Nanobody design against ribosomal protein uS17

The binder covers a face of small ribosomal subunit protein uS17 from the Parcubacteria group that is built mostly of beta strands. Exposed valines form a hydrophobic patch there, with positively charged lysine and arginine side chains around it.

Target sequence: MNSENGKVKYHRQLRGVVVSDKMQKTIVVAVSSYKKHSKYQKYFKLTKRFKVHDPDGKYHVGDRVIIKESRPLSKEKRWVVVGSSGSENK

Starting nanobody: QVQLVESGGGLVQPGRSLRLSCAASGYTISDDYVAWYRQAPGKQRELVASILDEEYIYYADSVKGRFTISRDNGKNTVYLQMNSLKPEDTAVYYCNVYFGDYWGQGTQVTVSS

Backbone model:
């Protein structure tokens, strides 16, 4: 009863934008979050960049994507792209 | 109130240069992913250039080597330097901040002899 048990699919997911697709099977995804400044009770935006596994080479710069945390694929690659996140045009 | 204001568009002859500006007010763009898109009549909007920081700058193949995107965080402004302009660069150019989800109203660039 050790393989992935039925609850493991709650992996943390983040929404971001592809900012680089120049690496083989790897994209860089930028993700912003708002952090609370503990002393001033204010929020500020923090943008992080993740190296993300894209095994099929399907995603390109500017694409809105959803990434999920996975076991480390390399020293710096702990994320995999799982799909596109909705369109931005309304 | 957040505003993105594009400027610098105009009518120019082929081979000339224009510099577009996207100035933000009410929103700090230094930590956002800022992009220039363009849309020509009858075509889909396309990504032209984008910048997150000095390490992650993108150019579409059609403009690579001719256009340069840059950011001045002190002025809360992103620029698009457009050199060696061609008739196919004619479009309305829009700036976009990805995480803020704001768009400017666009500036017309027309390259015609």
């Amino acid at each position: 009863m050790n393989s992935e048990n039925g609850k493991v699919k709650y992996h943390r997911q983040l929404r971001g934008v592809v900012v680089s697709d120049k690496m083989q099977k790897t994209i860089v995804v930028a993700v912003s979050s708002y952090k609370k400044h503990s002393k001033y009770q204010k929020y500020f935006k923090l943008t992080k960049r993740f190296k993300v596994h894209d095994p099929d080479g399907k995603y390109h710069v500017g694409d809105r994507v959803i990434i999920k945390e996975s076991r480390p694929l390399s020293k710096e690659k702990r994320w995999v792209v799982v799909g596109s996140s909705g369109s931005e045009n309304k | 109130q957040v505003q993105l204001v594009e400027s610098g568009g105009g009518l120019v002859q082929p081979g000339r240069s224009l510099r577009l500006s996207c100035a933000a007010s009410g929103y700090t763009i230094s930590d956002d992913y800022v992009a220039w898109y363009r849309q020509a009549p009858g075509k889909q909007r396309e990504l032209v250039a984008s910048i997150l920081d000095e390490e992650y700058i993108y150019y579409a193949d059609s403009v690579k080597g001719r256009f340069t995107i840059s950011r001045d965080n002190g002025k809360n402004t992103v620029y698009l330097q457009m050199n060696s302009l061609k008739p196919e660069d004619t479009a309305v150019y829009y700036c976009n901040v990805y995480f803020g989800d704001y768009w400017g109203q666009g500036t017309q660039v027309t390259v015609s002899s």

All structures and outcomes here come from computational prediction, not from experiment. Numbering is sequential along each chain, with no antibody scheme. Every change is in the nanobody, and each candidate is compared with the working design, the best one so far.

1. T28D and F99Y change CDR1 and CDR3. T28 only grazes target K45, while F99 lies against target A30, V31, S32 and T47. The candidate scores above the starting nanobody and becomes the working design. D28 makes a backbone hydrogen bond to K45, and Y99 sits on target S32, S33 and Y34. Binder N96 also gains a hydrogen bond, and D101 a salt bridge, to target R64. Added negative charge plausibly suits this basic surface, though neither change is tested alone.

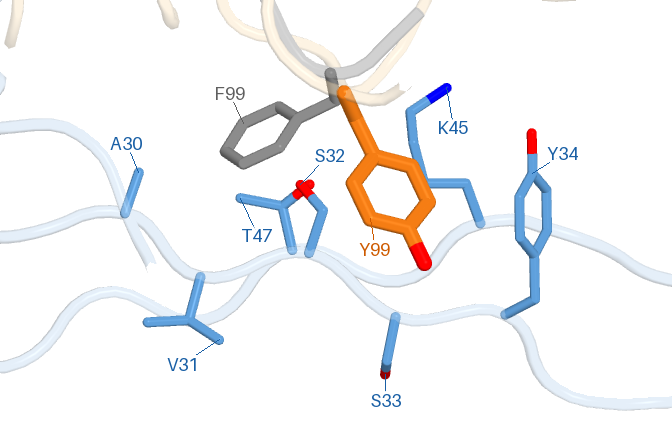
F99Y near target S32, S33 and Y34, with the old side chain gray, the new one orange and target residues blue. These views use one predicted model apiece and draw its polar contacts as dashes; only those that persist from model to model count as bonds in the text.

2. D53T and Y58R alter CDR2, where D53 forms a salt bridge with target R49 and Y58 rests on target V61. By the model, this candidate is far less likely to bind. No reliable pose emerges. Removing an acid and adding a base is probably unfavorable on a positively charged face.

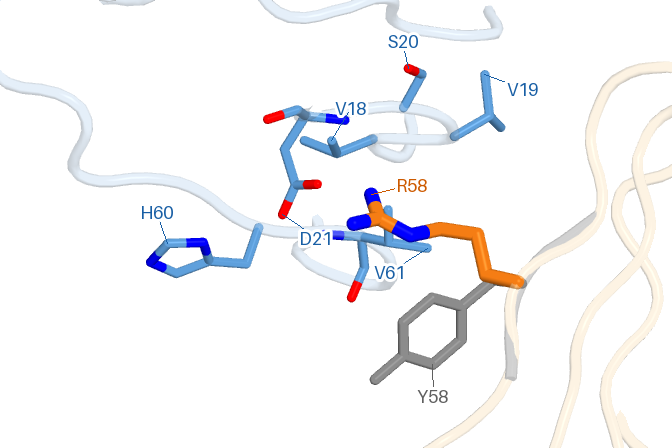
Y58R, overlaid on the earlier pose, near target D21, H60 and V61.

3. Y33R and Y99G replace two tyrosines, the first covering target V17 and V19, the second target S32, S33 and Y34. The result scores far below the working design, and its placement is uncertain. Arginine is a poor chemical match for valines and glycine has no side chain to pack, so either could be responsible.

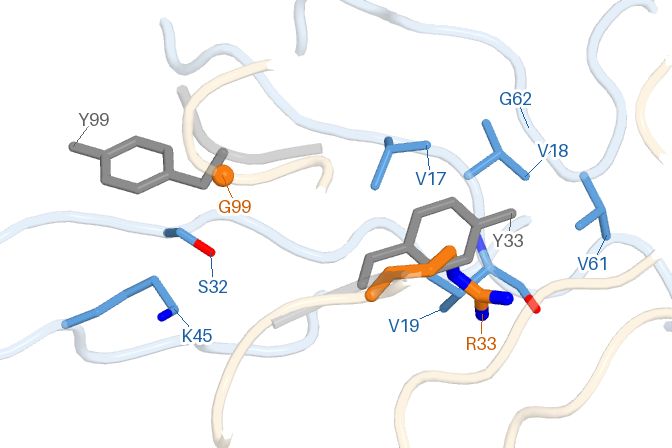
Y33R and Y99G, overlaid on the earlier pose, with target V17, V19 and S32.

4. Next come D31E and S50R. D31 has a backbone hydrogen bond to target T47, and S50 just brushes target V61. The pair is much less likely to bind, by the model, which finds no convincing pose. Glutamate keeps the charge, so a bulky arginine beside the valine patch is the more natural suspect.

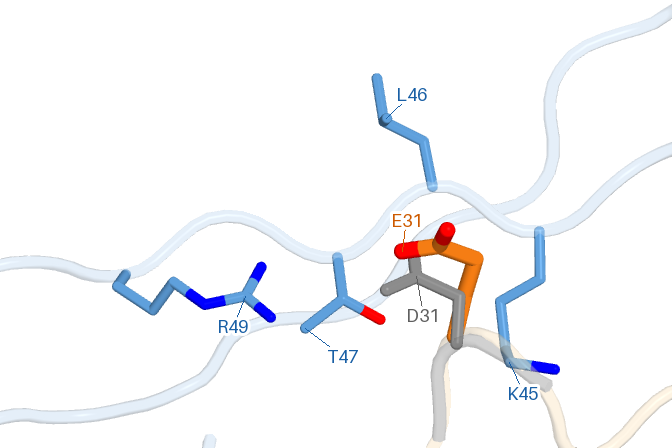
D31E, overlaid on the earlier pose, beside target K45, T47 and R49.

5. Y27Q is paired with S50D. Y27 leans on target Y34 and hydrogen bonds to target K45, while S50 sits at the edge of V61. This candidate scores far below the working design and cannot be placed with confidence. Losing the ring may loosen CDR1, and aspartate may be costly to bury near valine.

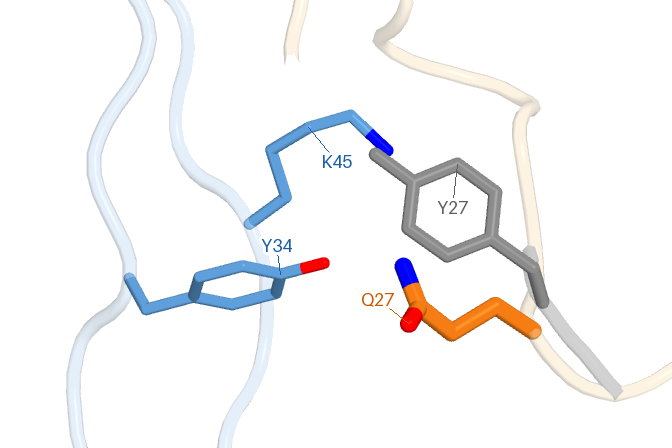
Y27Q, overlaid on the earlier pose, with target Y34 and K45.

6. D31G and S50N revisit the residue bonded to target T47 and the serine near target V61. The model makes binding far less likely and offers no dependable pose. Glycine could make CDR1 too flexible, or asparagine could fit poorly where serine sits.

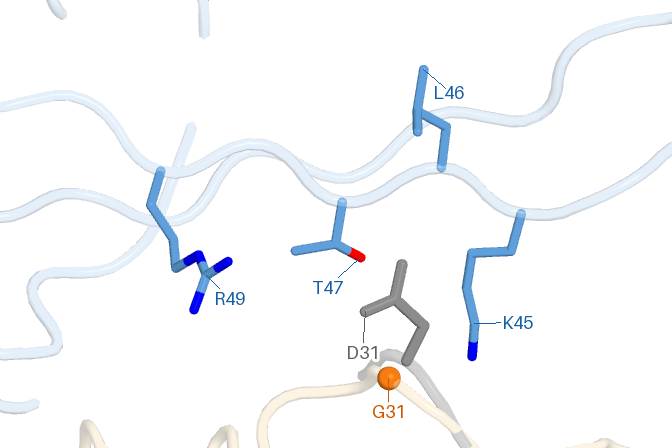
D31G beside target K45, T47 and R49.

7. D31F and Y99N add a ring at the contact with target T47 and remove the one on target S32, S33 and Y34. The candidate scores about level with the working design, which stays. F31 hardly reaches T47, while N99 hydrogen bonds to S32. Neither old side chain appears indispensable, although a gain at one site could mask a loss at the other.

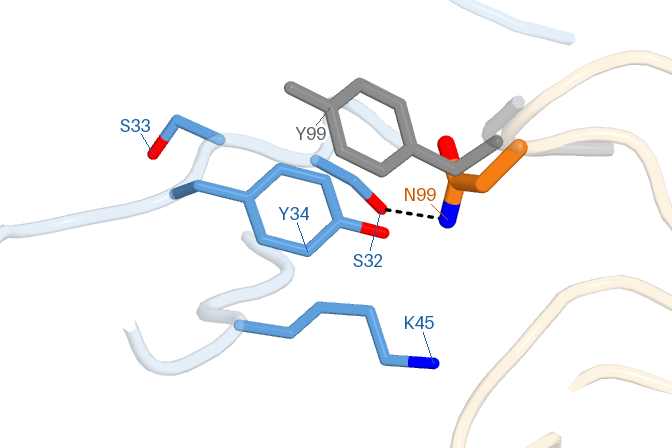
Y99N with target S32, S33, Y34 and K45.

8. I29N and Y56G change a residue that skims target K45 and one that spreads over target V19, S20, V28 and R49. Together they score far below the working design. There is no trustworthy pose to inspect, but removing the broadly packed tyrosine is the likelier cause.

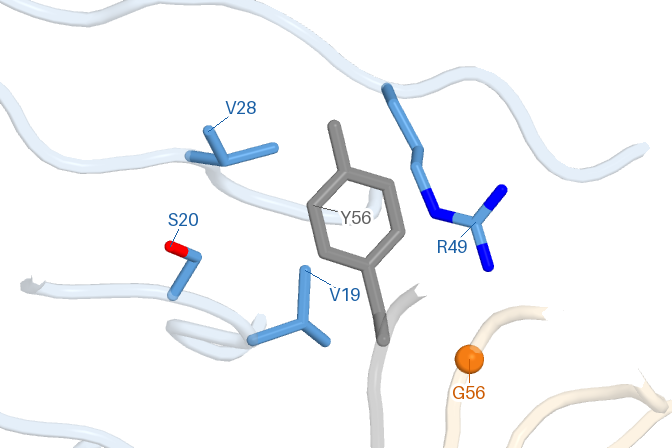
Y56G with target V19, S20, V28 and R49.

9. S50T and D101E each add one carbon. S50 is marginally in contact with target V61, and D101 forms the salt bridge to target R64. By the model, the candidate is less likely to bind. T50 still only grazes V61, E101 scarcely meets R64, and binder N96 loses its bond to that arginine. Binder Y33 gains a hydrogen bond to the backbone of target G62, apparently too little to compensate. Pairing with R64 seems to depend on reach as well as charge.

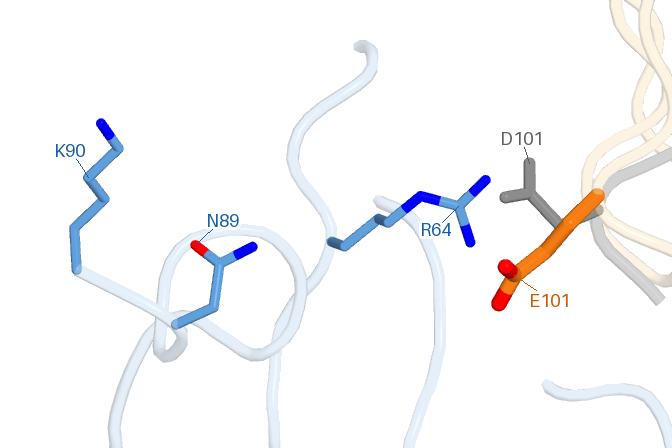
D101E with target R64, N89 and K90.

10. I29P and Y33W both fall in CDR1, where I29 lightly touches target K45 and Y33 lies on target V17 and V19. This candidate is more likely to bind, by the model, and takes over as the working design. P29 remains peripheral, while W33 covers both valines and reaches target G62. Binder Y37 gains a hydrogen bond to target R64, though binder D32 loses its salt bridge to K45. The larger ring probably covers the patch better, but proline may also help by stiffening the loop.

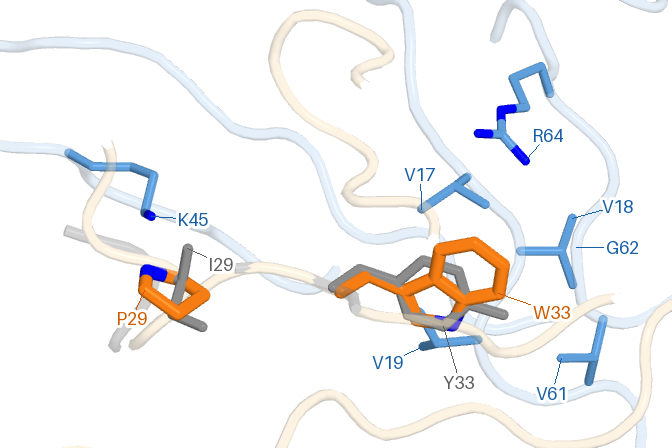
Y33W and I29P with target V17, V19, K45 and G62.

11. S50F and Y99F put phenylalanines at the position bordering target V61 and the one resting on target S32, S33 and Y34. The candidate scores far below the working design. The pose shifts: F50 packs against target V17, V61 and G62, F99 moves to target R15, G16 and V17, and binder W33 reaches target A30. Binder D28, S30 and D31 lose their backbone hydrogen bonds to target K45 and T47. The bulk at 50 probably levers CDR1 out of place.

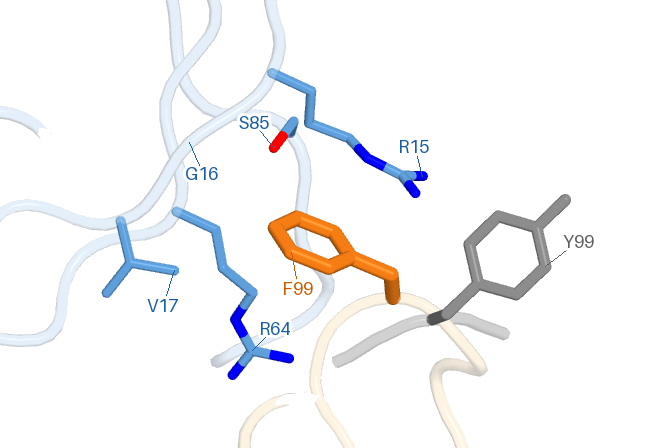
Y99F, with the old binder overlaid on the new pose, near target R15, G16 and V17.

12. Y58N and Y98G remove two rings. Y58 contacts target V61, while Y98 packs on target G16, V17, S32 and R64 and hydrogen bonds to the backbone of R15 and G16. Binding becomes far less likely, by the model. N58 still meets V61, but G98 makes no lasting contact. Binder Y99 picks up V17, while binder S30 and D32 lose contacts with target K45, and Y37 with R64. This suggests that Y98 is an anchor.

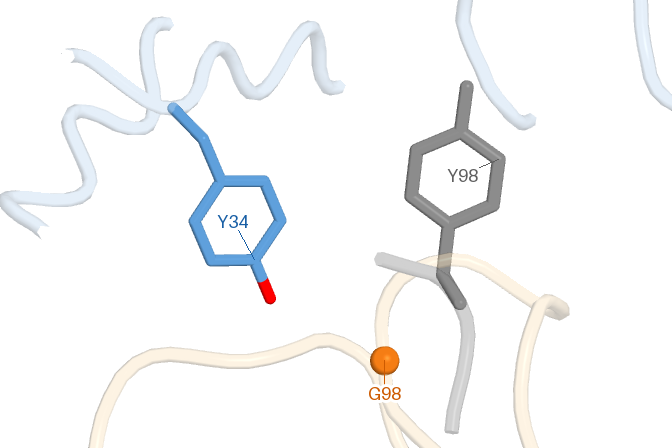
Y98G shown with target Y34, with the old binder overlaid on the new pose.

13. D31M comes with Y99S. D31 now hydrogen bonds to target T47 and forms a salt bridge with target R49, and Y99 lies on target S32, S33 and Y34. The candidate scores below the working design. M31 makes backbone hydrogen bonds to target K45 and T47, and S99 bonds to S32 and touches Y34. Binder L52 gains target A30, but the R49 bridge goes, as do the backbone bonds from binder D28 and S30 to K45. Those polar losses may explain the drop.

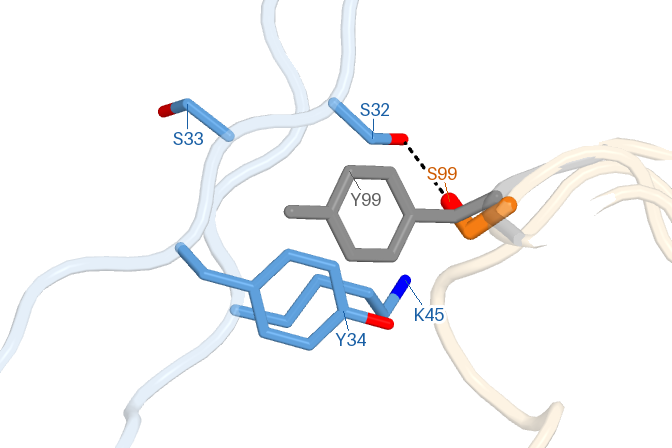
Y99S with target S32, S33, Y34 and K45.

14. W33Y and Y56L shrink two side chains. W33 covers target V17, V19 and G62, and Y56 covers target V19, S20, V28 and R49. The model rates this candidate much less likely to bind. Y33 no longer reaches G62, L56 keeps only V19 and R49, and binder Y37 loses its bond to target R64. Thinner coverage of the valine patch from both sides is the likely cost.

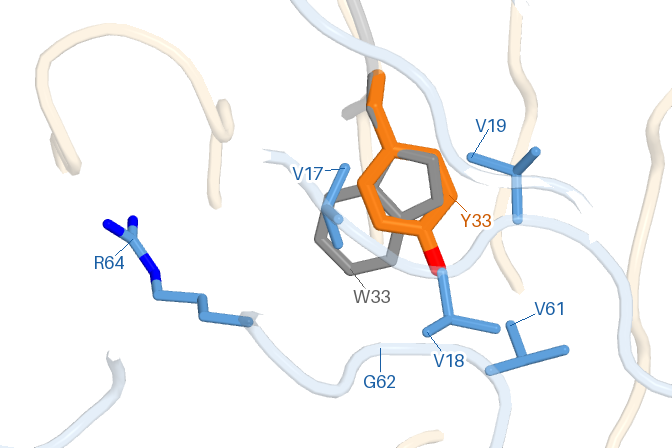
W33Y with target V17, V19 and G62.

15. P29Q and Y99F replace the proline that grazes target K45 and the tyrosine on target S32, S33 and Y34. The candidate scores above the working design and replaces it. Q29 stays peripheral, and F99 keeps those contacts while adding K45. Packing on the lysine's hydrocarbon stem may help, though the contacts do not reveal what Q29 contributes. Since Y99F is tolerated here, S50F looks more responsible for the result of candidate 11.

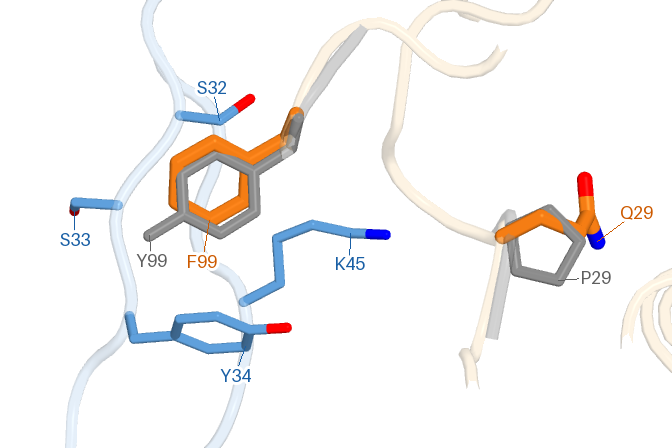
Y99F and P29Q with target S32, S33, Y34 and K45.

16. Y58W and N96Q enlarge the residue on target V61 and the one hydrogen bonded to target R64. This pair scores far below the working design, with no well-defined pose. Either larger side chain could upset a close fit.

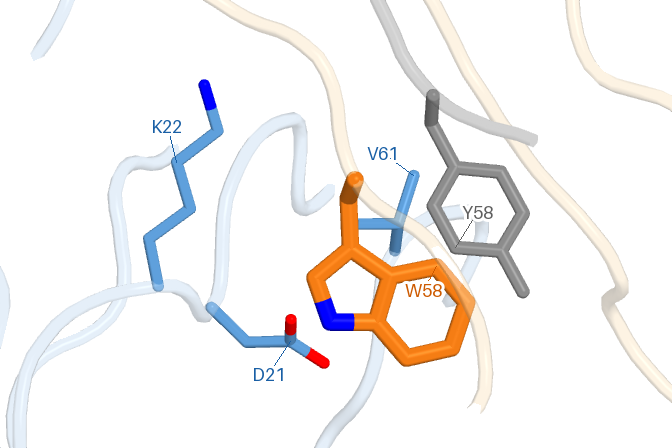
Y58W with target D21, K22 and V61.

Candidate 15 is the best overall. It scores far above the starting nanobody and has a confidently predicted interface. It carries T28D, I29Q and Y33W, with position 99 back at its original phenylalanine.

Final nanobody: QVQLVESGGGLVQPGRSLRLSCAASGYDQSDDWVAWYRQAPGKQRELVASILDEEYIYYADSVKGRFTISRDNGKNTVYLQMNSLKPEDTAVYYCNVYFGDYWGQGTQVTVSS

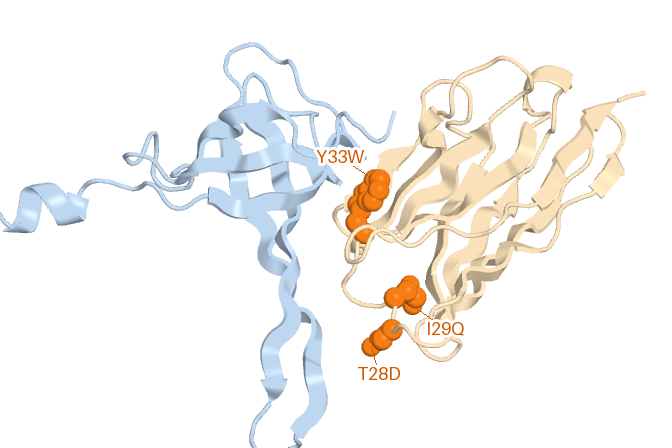
The final complex, with the target pale blue, the binder pale orange and side chains that differ from the start as orange spheres.

Because the changes come in pairs, single-position preferences are inferences. The predictions favor large aromatics over the target's valine patch: binder W33 on V17, V19 and G62, Y56 on V19 and V28, Y98 on G16 and V17, and Y58 on V61. Binder position 99 is more flexible in its needs, with phenylalanine on target S32, S33, Y34 and K45 in the best design.

Around that patch, the predictions favor acids and hydrogen bond partners for the target's basic residues. Binder D31 and D53 pair with R49, and D101, N96 and Y37 meet R64. Binder Y27 and D32 engage K45, while backbone bonds involving D28, S30 and D31 hold CDR1 against K45 and T47.

The changes to avoid are new arginines, smaller side chains at 33, 56 or 98, and longer ones at 96 or 101. Binder position 50 is best left as serine, since every candidate that replaces it is less likely to bind, by the model.